Scientist: How does this 74-residue minibinder sit on its target, an archaeal AbrB/MazE/SpoVT family DNA-binding domain-containing protein?

Starting design: PNFSPKEMPDLLQELVEIFNRYVKTGSTDELHEKYRSIKSRGLKIVFFAVLKVLLEAVGNEEAIKEARKILEAN

Target: MYAKVLKVVGVQGTSHYIVCKHFVAPAGEEIFAVLGEDRVLYVPIDSNVGKEYAVRIVKKTAWNIKKIKVGKVKTSAVYFIPKPFAKTLNIKKGDLVLVLGHDSSLEVIPIKVVVEKLGKFREPLLSS

In silico complex, binder last:
């Protein structure tokens, strides 16, 4: 498993992406970006995982899936975060995210979302 | 009252490095030691929240239970 804490990169607050060493597909290939409760999941379209997500989304909520192309800068992959997904998860430039890479998937998990969920259930432990 | 903005990114970078070694070695010693060393209550909570996500990602129920014991003991 690939695991890293990264900062969200943005251009004037209109585009958001992350740069990491983990490729779920070759650069230039289309993949699915899937909105979860507290994360964005990136999967290859032709993977078993991607096929399972595509079937689920067609039955329920196709708006939680976007197609993106895997970008590249030098030896690193670039994963754009669809604008509606960034709005839903309140992702902003410079935010910390946990990036988890598996054999055929990548997860982008905003640290603030994870902490807020825990704080709501365990009292406001970070408040002064 | 001193919680530096740099402390959280540095802590999380270290947590991920320790976690990657845990995955390779099976040893929880560094996780225990690091958690005990954190003085800020707020940073302990952040450490726990992120560690829980990391343990869920590897799908190890015994490791999740053990991590809960560590966090509840401190």
């Amino acid at each position: 498993m690939y695991a890293k804490v990264l900062k969200v990169v943005g251009v004037q607050g209109t585009s958001h992406y992350i740069v990491c060493k983990h490729f779920v597909a070759p650069a230039g290939e289309e993949i699915f970006a899937v909105l979860g409760e507290d994360r964005v999941l990136y999967v290859p379209i032709d993977s078993n995982v991607g096929k399972e997500y595509a079937v689920r989304i067609v039955k329920k909520t196709a708006w939680n899936i976007k197609k993106i192309k895997v970008g590249k800068v030098k030896t690193s992959a670039v994963y754009f975060i669809p604008k509606p997904f960034a709005k839903t998860l309140n992702i902003k430039k410079g935010d910390l995210v946990l990036v988890l890479g598996h054999d055929s998937s990548l997860e982008v998990i905003p640290i603030k979302v994870v902490v807020e969920k825990l704080g709501k259930f365990r009292e406001p432990l970070l408040s002064s | 009252p001193n919680f530096s903005p740099k402390e959280m990114p540095d802590l999380l970078q270290e947590l991920v490095e320790i976690f990657n070694r845990y995955v390779k070695t099976g040893s929880t010693d560094e996780l225990h030691e690091k958690y005990r060393s954190i003085k800020s209550r707020g940073l302990k909570i952040v450490f726990f929240a992120v560690l829980k996500v990391l343990l869920e990602a590897v799908g190890n129920e015994e490791a999740i239970k053990e991590a809960r014991k560590i966090l509840e003991a401190n």

Colleague: Every structure and outcome here is computed, not measured. On binder helix 1, P9 meets target L96, L12 meets V5 and I111, V16 meets A3, and F19 meets M1. Helix 3 lies across target M1, strand residue L98, and helical residues V114, V115, L118 and L125.

Scientist: What do the binder mutations P9V and S40N do?

Colleague: The design ranks higher and becomes the incumbent. Valine rests on target L96 as proline does, and loop position 40 has no lasting contact either way. The pose shifts, but the contacts don't explain the gain.

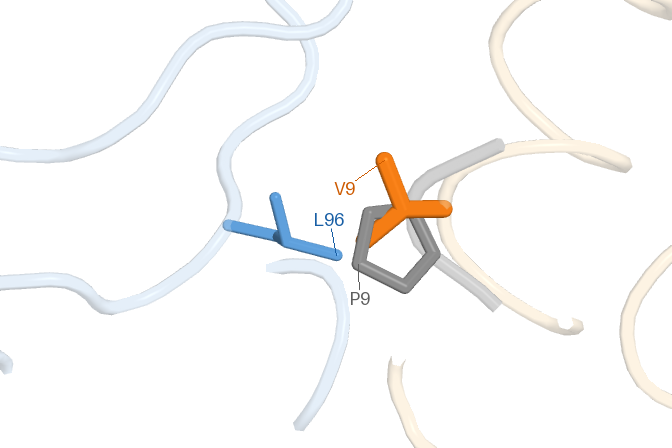
P9V beside target L96, with the old side chain gray, the new one orange and target residues blue. Throughout, dashed lines are the polar contacts of just the one model drawn; the text follows the consensus of the predictions, so the two can differ.

Scientist: And adding L54F and K65H?

Colleague: That step ranks far lower and is dropped. On helix 3, F54 keeps target L98 and adds L100, while position 65 on helix 4 stays uninvolved. The binder shifts, perhaps to accommodate the ring.

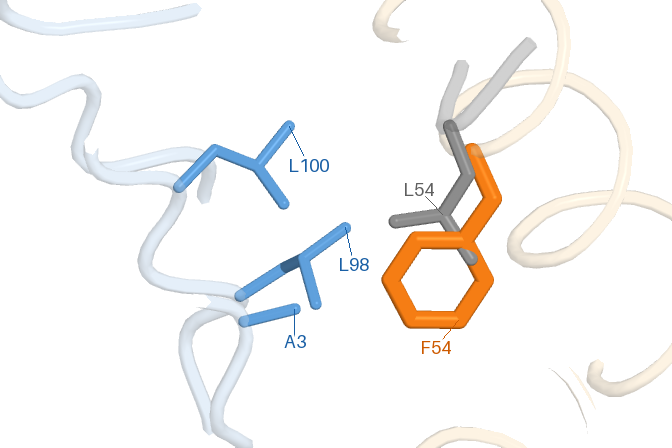
L54F with target A3, L98 and L100.

Scientist: What about V9E with R68L?

Colleague: The modelled interface improves greatly, so both carry forward. E9 retains the contact with target L96 and adds a salt bridge to K7, plausibly suiting a spot where a nonpolar surface adjoins a positive charge. Position 68 on helix 4 loses a faint contact with target V49. Binder M8 now meets target I111, and binder Q13 lies against target V5, hydrogen-bonding to its backbone.

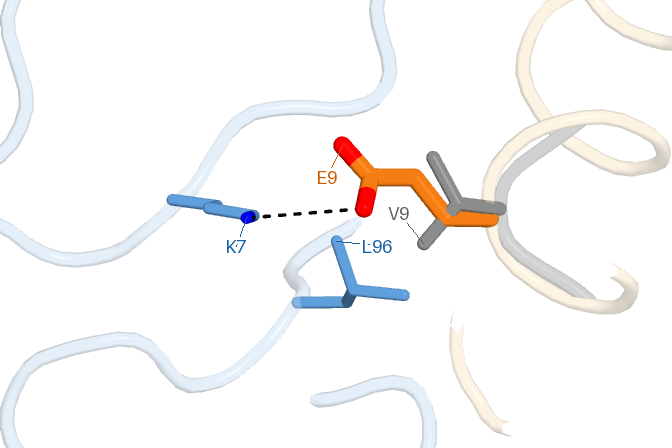
V9E with target K7 and L96.

Scientist: How do E9R and L12A fare?

Colleague: They underperform the new incumbent in silico. R9 replaces the salt bridge with a like charge near target K7, and the small A12 keeps target V5 but loses I111. The pose shifts, with helix 1 losing contacts as helix 3 gains some. Either mutation could be responsible.

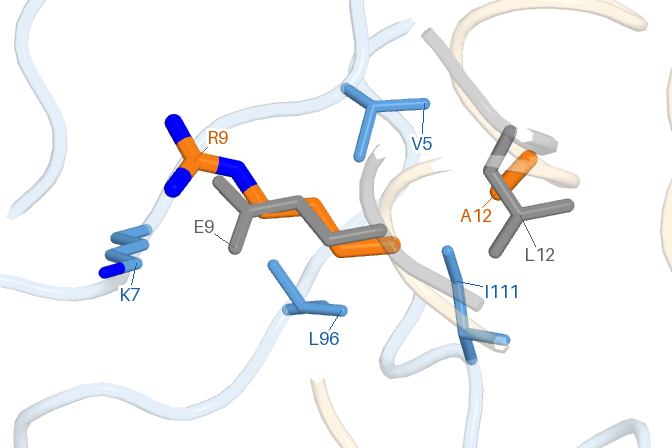
E9R and L12A with target V5, K7, L96 and I111.

Scientist: Suppose the step is Q13S and N20V.

Colleague: It ranks far lower. In the incumbent, Q13 and N20 on helix 1 hydrogen-bond to the backbone of target V5 and A3, respectively. Their replacements only graze those residues. Serine is probably too short, and valine's side chain cannot hydrogen-bond.

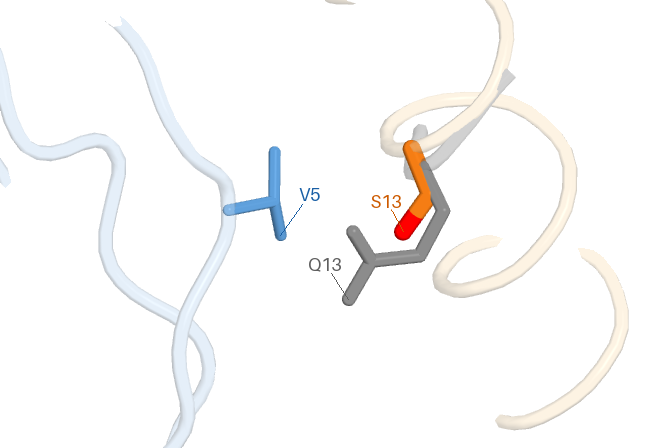
Q13S with target V5.

Scientist: What comes of E9Q plus L54M?

Colleague: The modelled interface deteriorates. Q9 still touches target L96 but, being neutral, forms no salt bridge with K7. M54 rests on target L98 as leucine does. The lost charge is a plausible cause, though it isn't isolated.

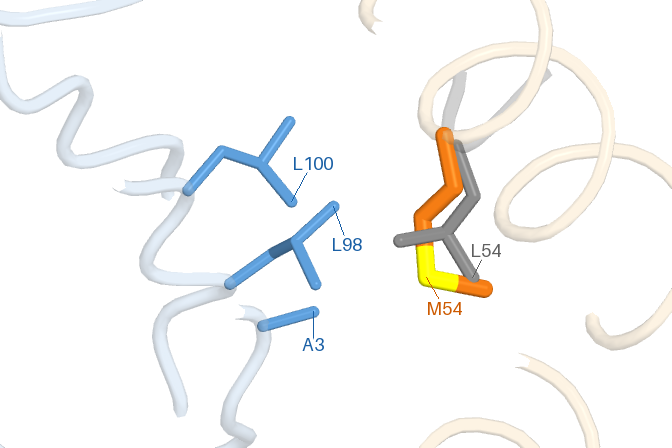
L54M with target A3, L98 and L100.

Scientist: And M8R with N20S?

Colleague: That ranks far lower, with no reliable placement of the binder. A charge replaces the methionine lying on target I111, and a shorter side chain replaces the asparagine that reaches target A3's backbone. Either might unsettle helix 1.

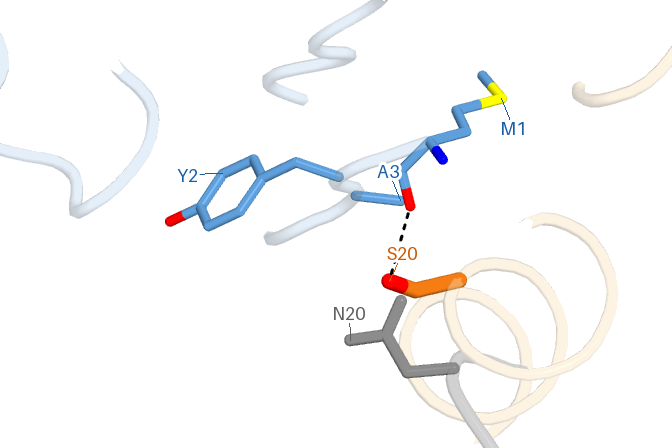
N20S with target M1, Y2 and A3.

Scientist: Where do V16T and A57K land?

Colleague: Lower than the incumbent. T16 keeps valine's contacts with target A3 and K4. On helix 3, A57 only brushes target M1, L100 and H102, whereas K57 lies against the latter two and forms a salt bridge with target E107. However, it also nears the positive target R39, and binder Q13 loses its hold on target V5, which may outweigh those additions.

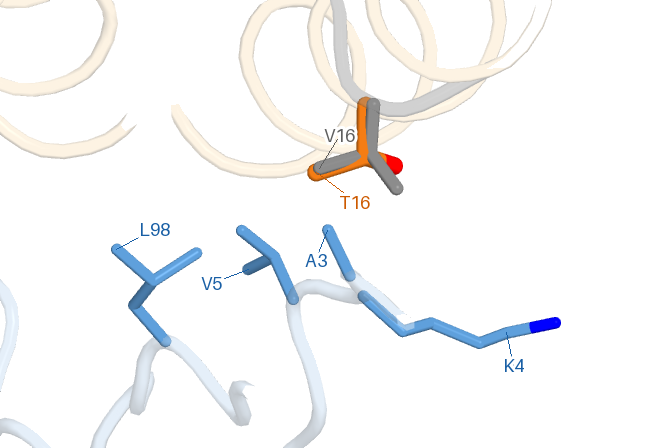
V16T with target A3, K4, V5 and L98.

Scientist: How about V16E and R41M?

Colleague: The pair underperforms in silico. E16 gives up target A3 while gaining a salt bridge to K4 and a hydrogen bond to V5's backbone. Neither residue at 41 makes a stable contact. The pose moves, and binder M8, Q13 and N20 lose contacts, so the new bonds may come at their neighbours' expense.

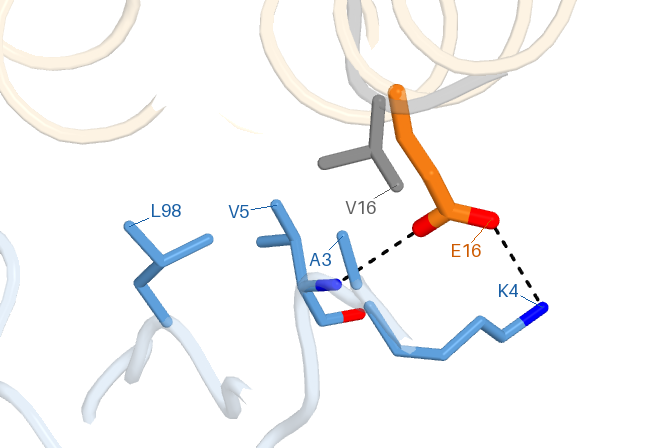
V16E with target A3, K4, V5 and L98.

Scientist: What happens with K65E and L68R?

Colleague: The ranking is essentially unchanged, and the incumbent stays. Neither helix 4 position engages the target steadily, before or after. Since restoring R68 appears to cost little, V9E probably accounts for the earlier gain.

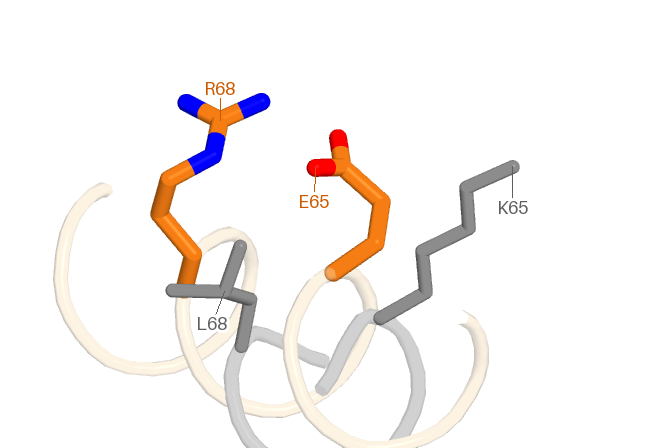
K65E and L68R, with the old binder laid onto the new pose and no target residue near enough to draw.

Scientist: And I45R with V58F?

Colleague: They rank about level with the incumbent and aren't kept. On helix 3, position 45 trades contact with target L126 for a hydrogen bond to L118's backbone. F58 keeps target M1 and adds L100 and H102. These sites may be tolerant, or the effects may cancel.

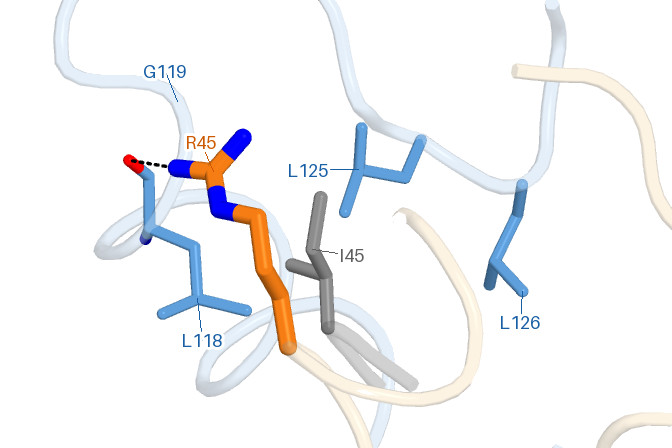
I45R with target L118, G119, L125 and L126.

Scientist: What do L12N and V50N give?

Colleague: A far lower rank, and no trustworthy pose. In the incumbent, L12 sits on target V5 and I111, while V50 on helix 3 skims target L98, I111 and V114. Polar amides probably suit that hydrophobic patch poorly.

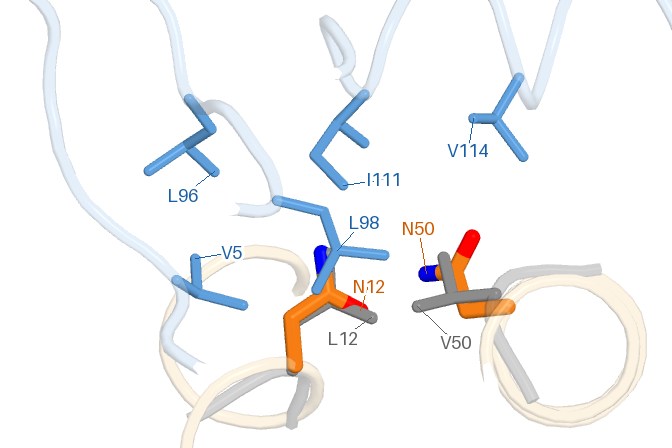
L12N and V50N laid onto the incumbent's pose, with target V5, L96, L98, I111 and V114.

Scientist: How does V16M with L54Y compare?

Colleague: The modelled interface deteriorates sharply. M16 reaches beyond target A3 and K4 to V5 and L98, while Y54 leaves target L98 for M1 and A3. Helix 3 gains contacts, but binder M8, Q13 and F19 lose some. The extra bulk may disturb how helix 1 sits.

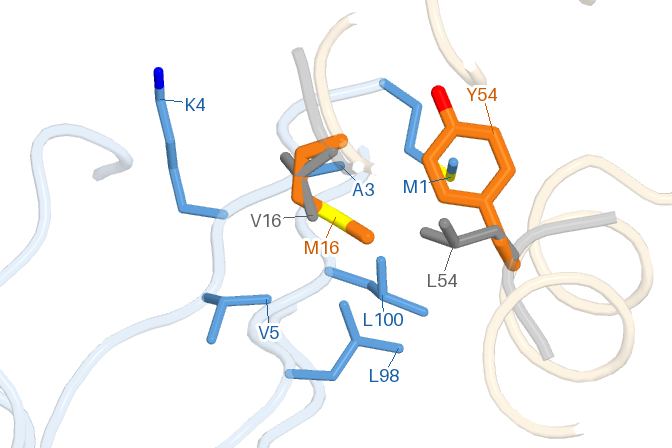
V16M and L54Y with target M1, A3, K4, V5, L98 and L100.

Scientist: What about M8F and V50G?

Colleague: They underperform badly in silico, leaving the pose uncertain. A rigid ring may fit target I111 less well than flexible methionine, and glycine removes a nonpolar side chain and could loosen helix 3.

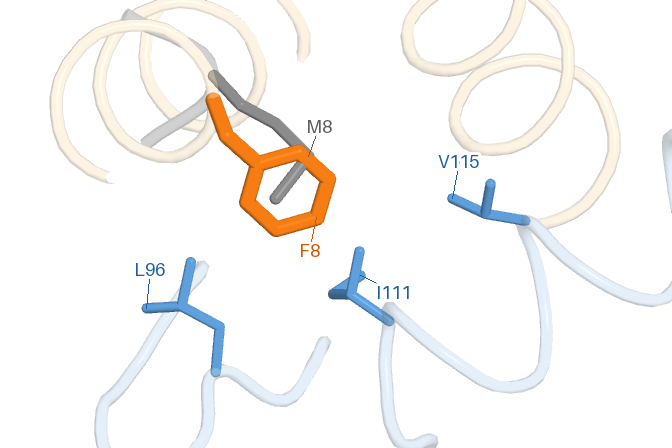
M8F with target L96, I111 and V115.

Scientist: And N20I with V50I?

Colleague: This step ranks far lower, without a dependable pose. Isoleucine cannot reproduce N20's hydrogen bond to target A3, and the added bulk at 50 might crowd its surroundings. The two effects can't be separated.

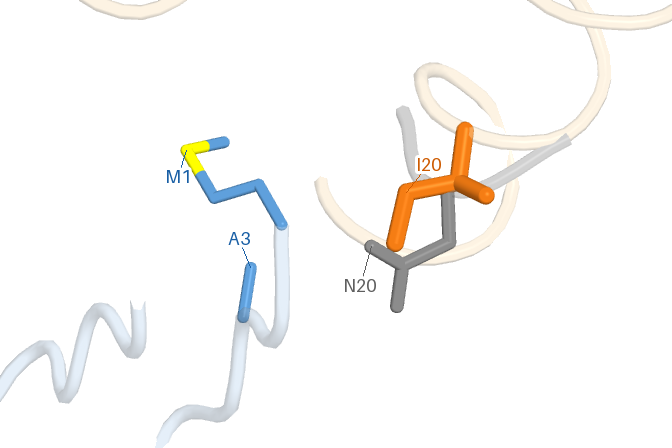
N20I laid onto the incumbent's pose, with target M1 and A3.

Scientist: What follows from E9Q and V16D?

Colleague: The design ranks far lower, and its placement is unresolved. Glutamine removes the charge that pairs with target K7, while aspartate puts a charge where valine covers target A3 and K4, which may be costly to bury.

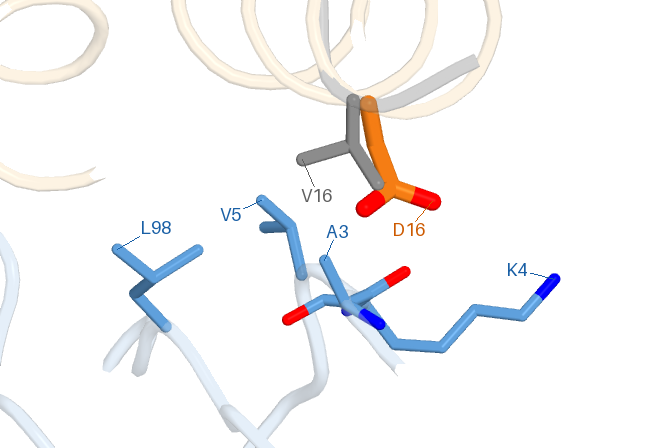
V16D laid onto the incumbent's pose, with target A3, K4, V5 and L98.

Scientist: Which design is best overall?

Colleague: The one carrying P9E, S40N and R68L relative to the start. It ranks far higher than the starting design, and its interface is confidently predicted.

Final design: PNFSPKEMEDLLQELVEIFNRYVKTGSTDELHEKYRSIKNRGLKIVFFAVLKVLLEAVGNEEAIKEALKILEAN

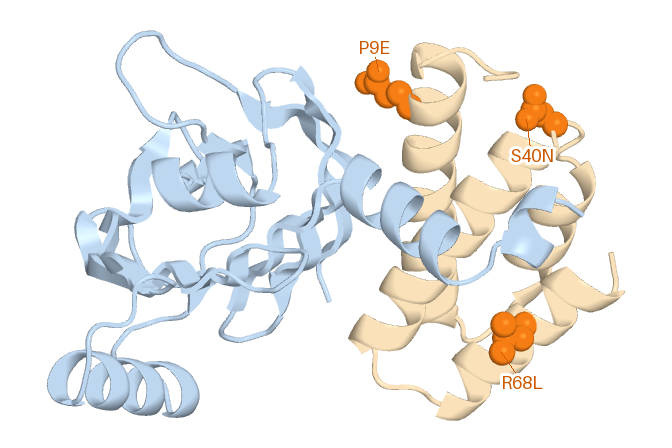
The whole final complex, target pale blue and binder pale orange, with the side chains from P9E, S40N and R68L as orange spheres.

Scientist: So what does this target want from a binder?

Colleague: The mutations come in pairs, so individual preferences are inferred. The predictions favor a hydrophobic core: binder M8 and L12 on target I111, V16 on target A3 and K4, and L54 on target L98, with binder V50 nearby. Binder F19 and V58 cover target M1, while binder I45, V46, A49 and V53 line the target's helical residues.

They also favor glutamate at 9, facing target K7, and amides at 13 and 20 that reach the backbone of target V5 and A3. They disfavor losing those polar contacts, putting polar or charged residues in the core, shrinking 12 or 50, and enlarging 16 or 54. Added contacts alone don't raise predicted binding, particularly when helix 1 gives up its own.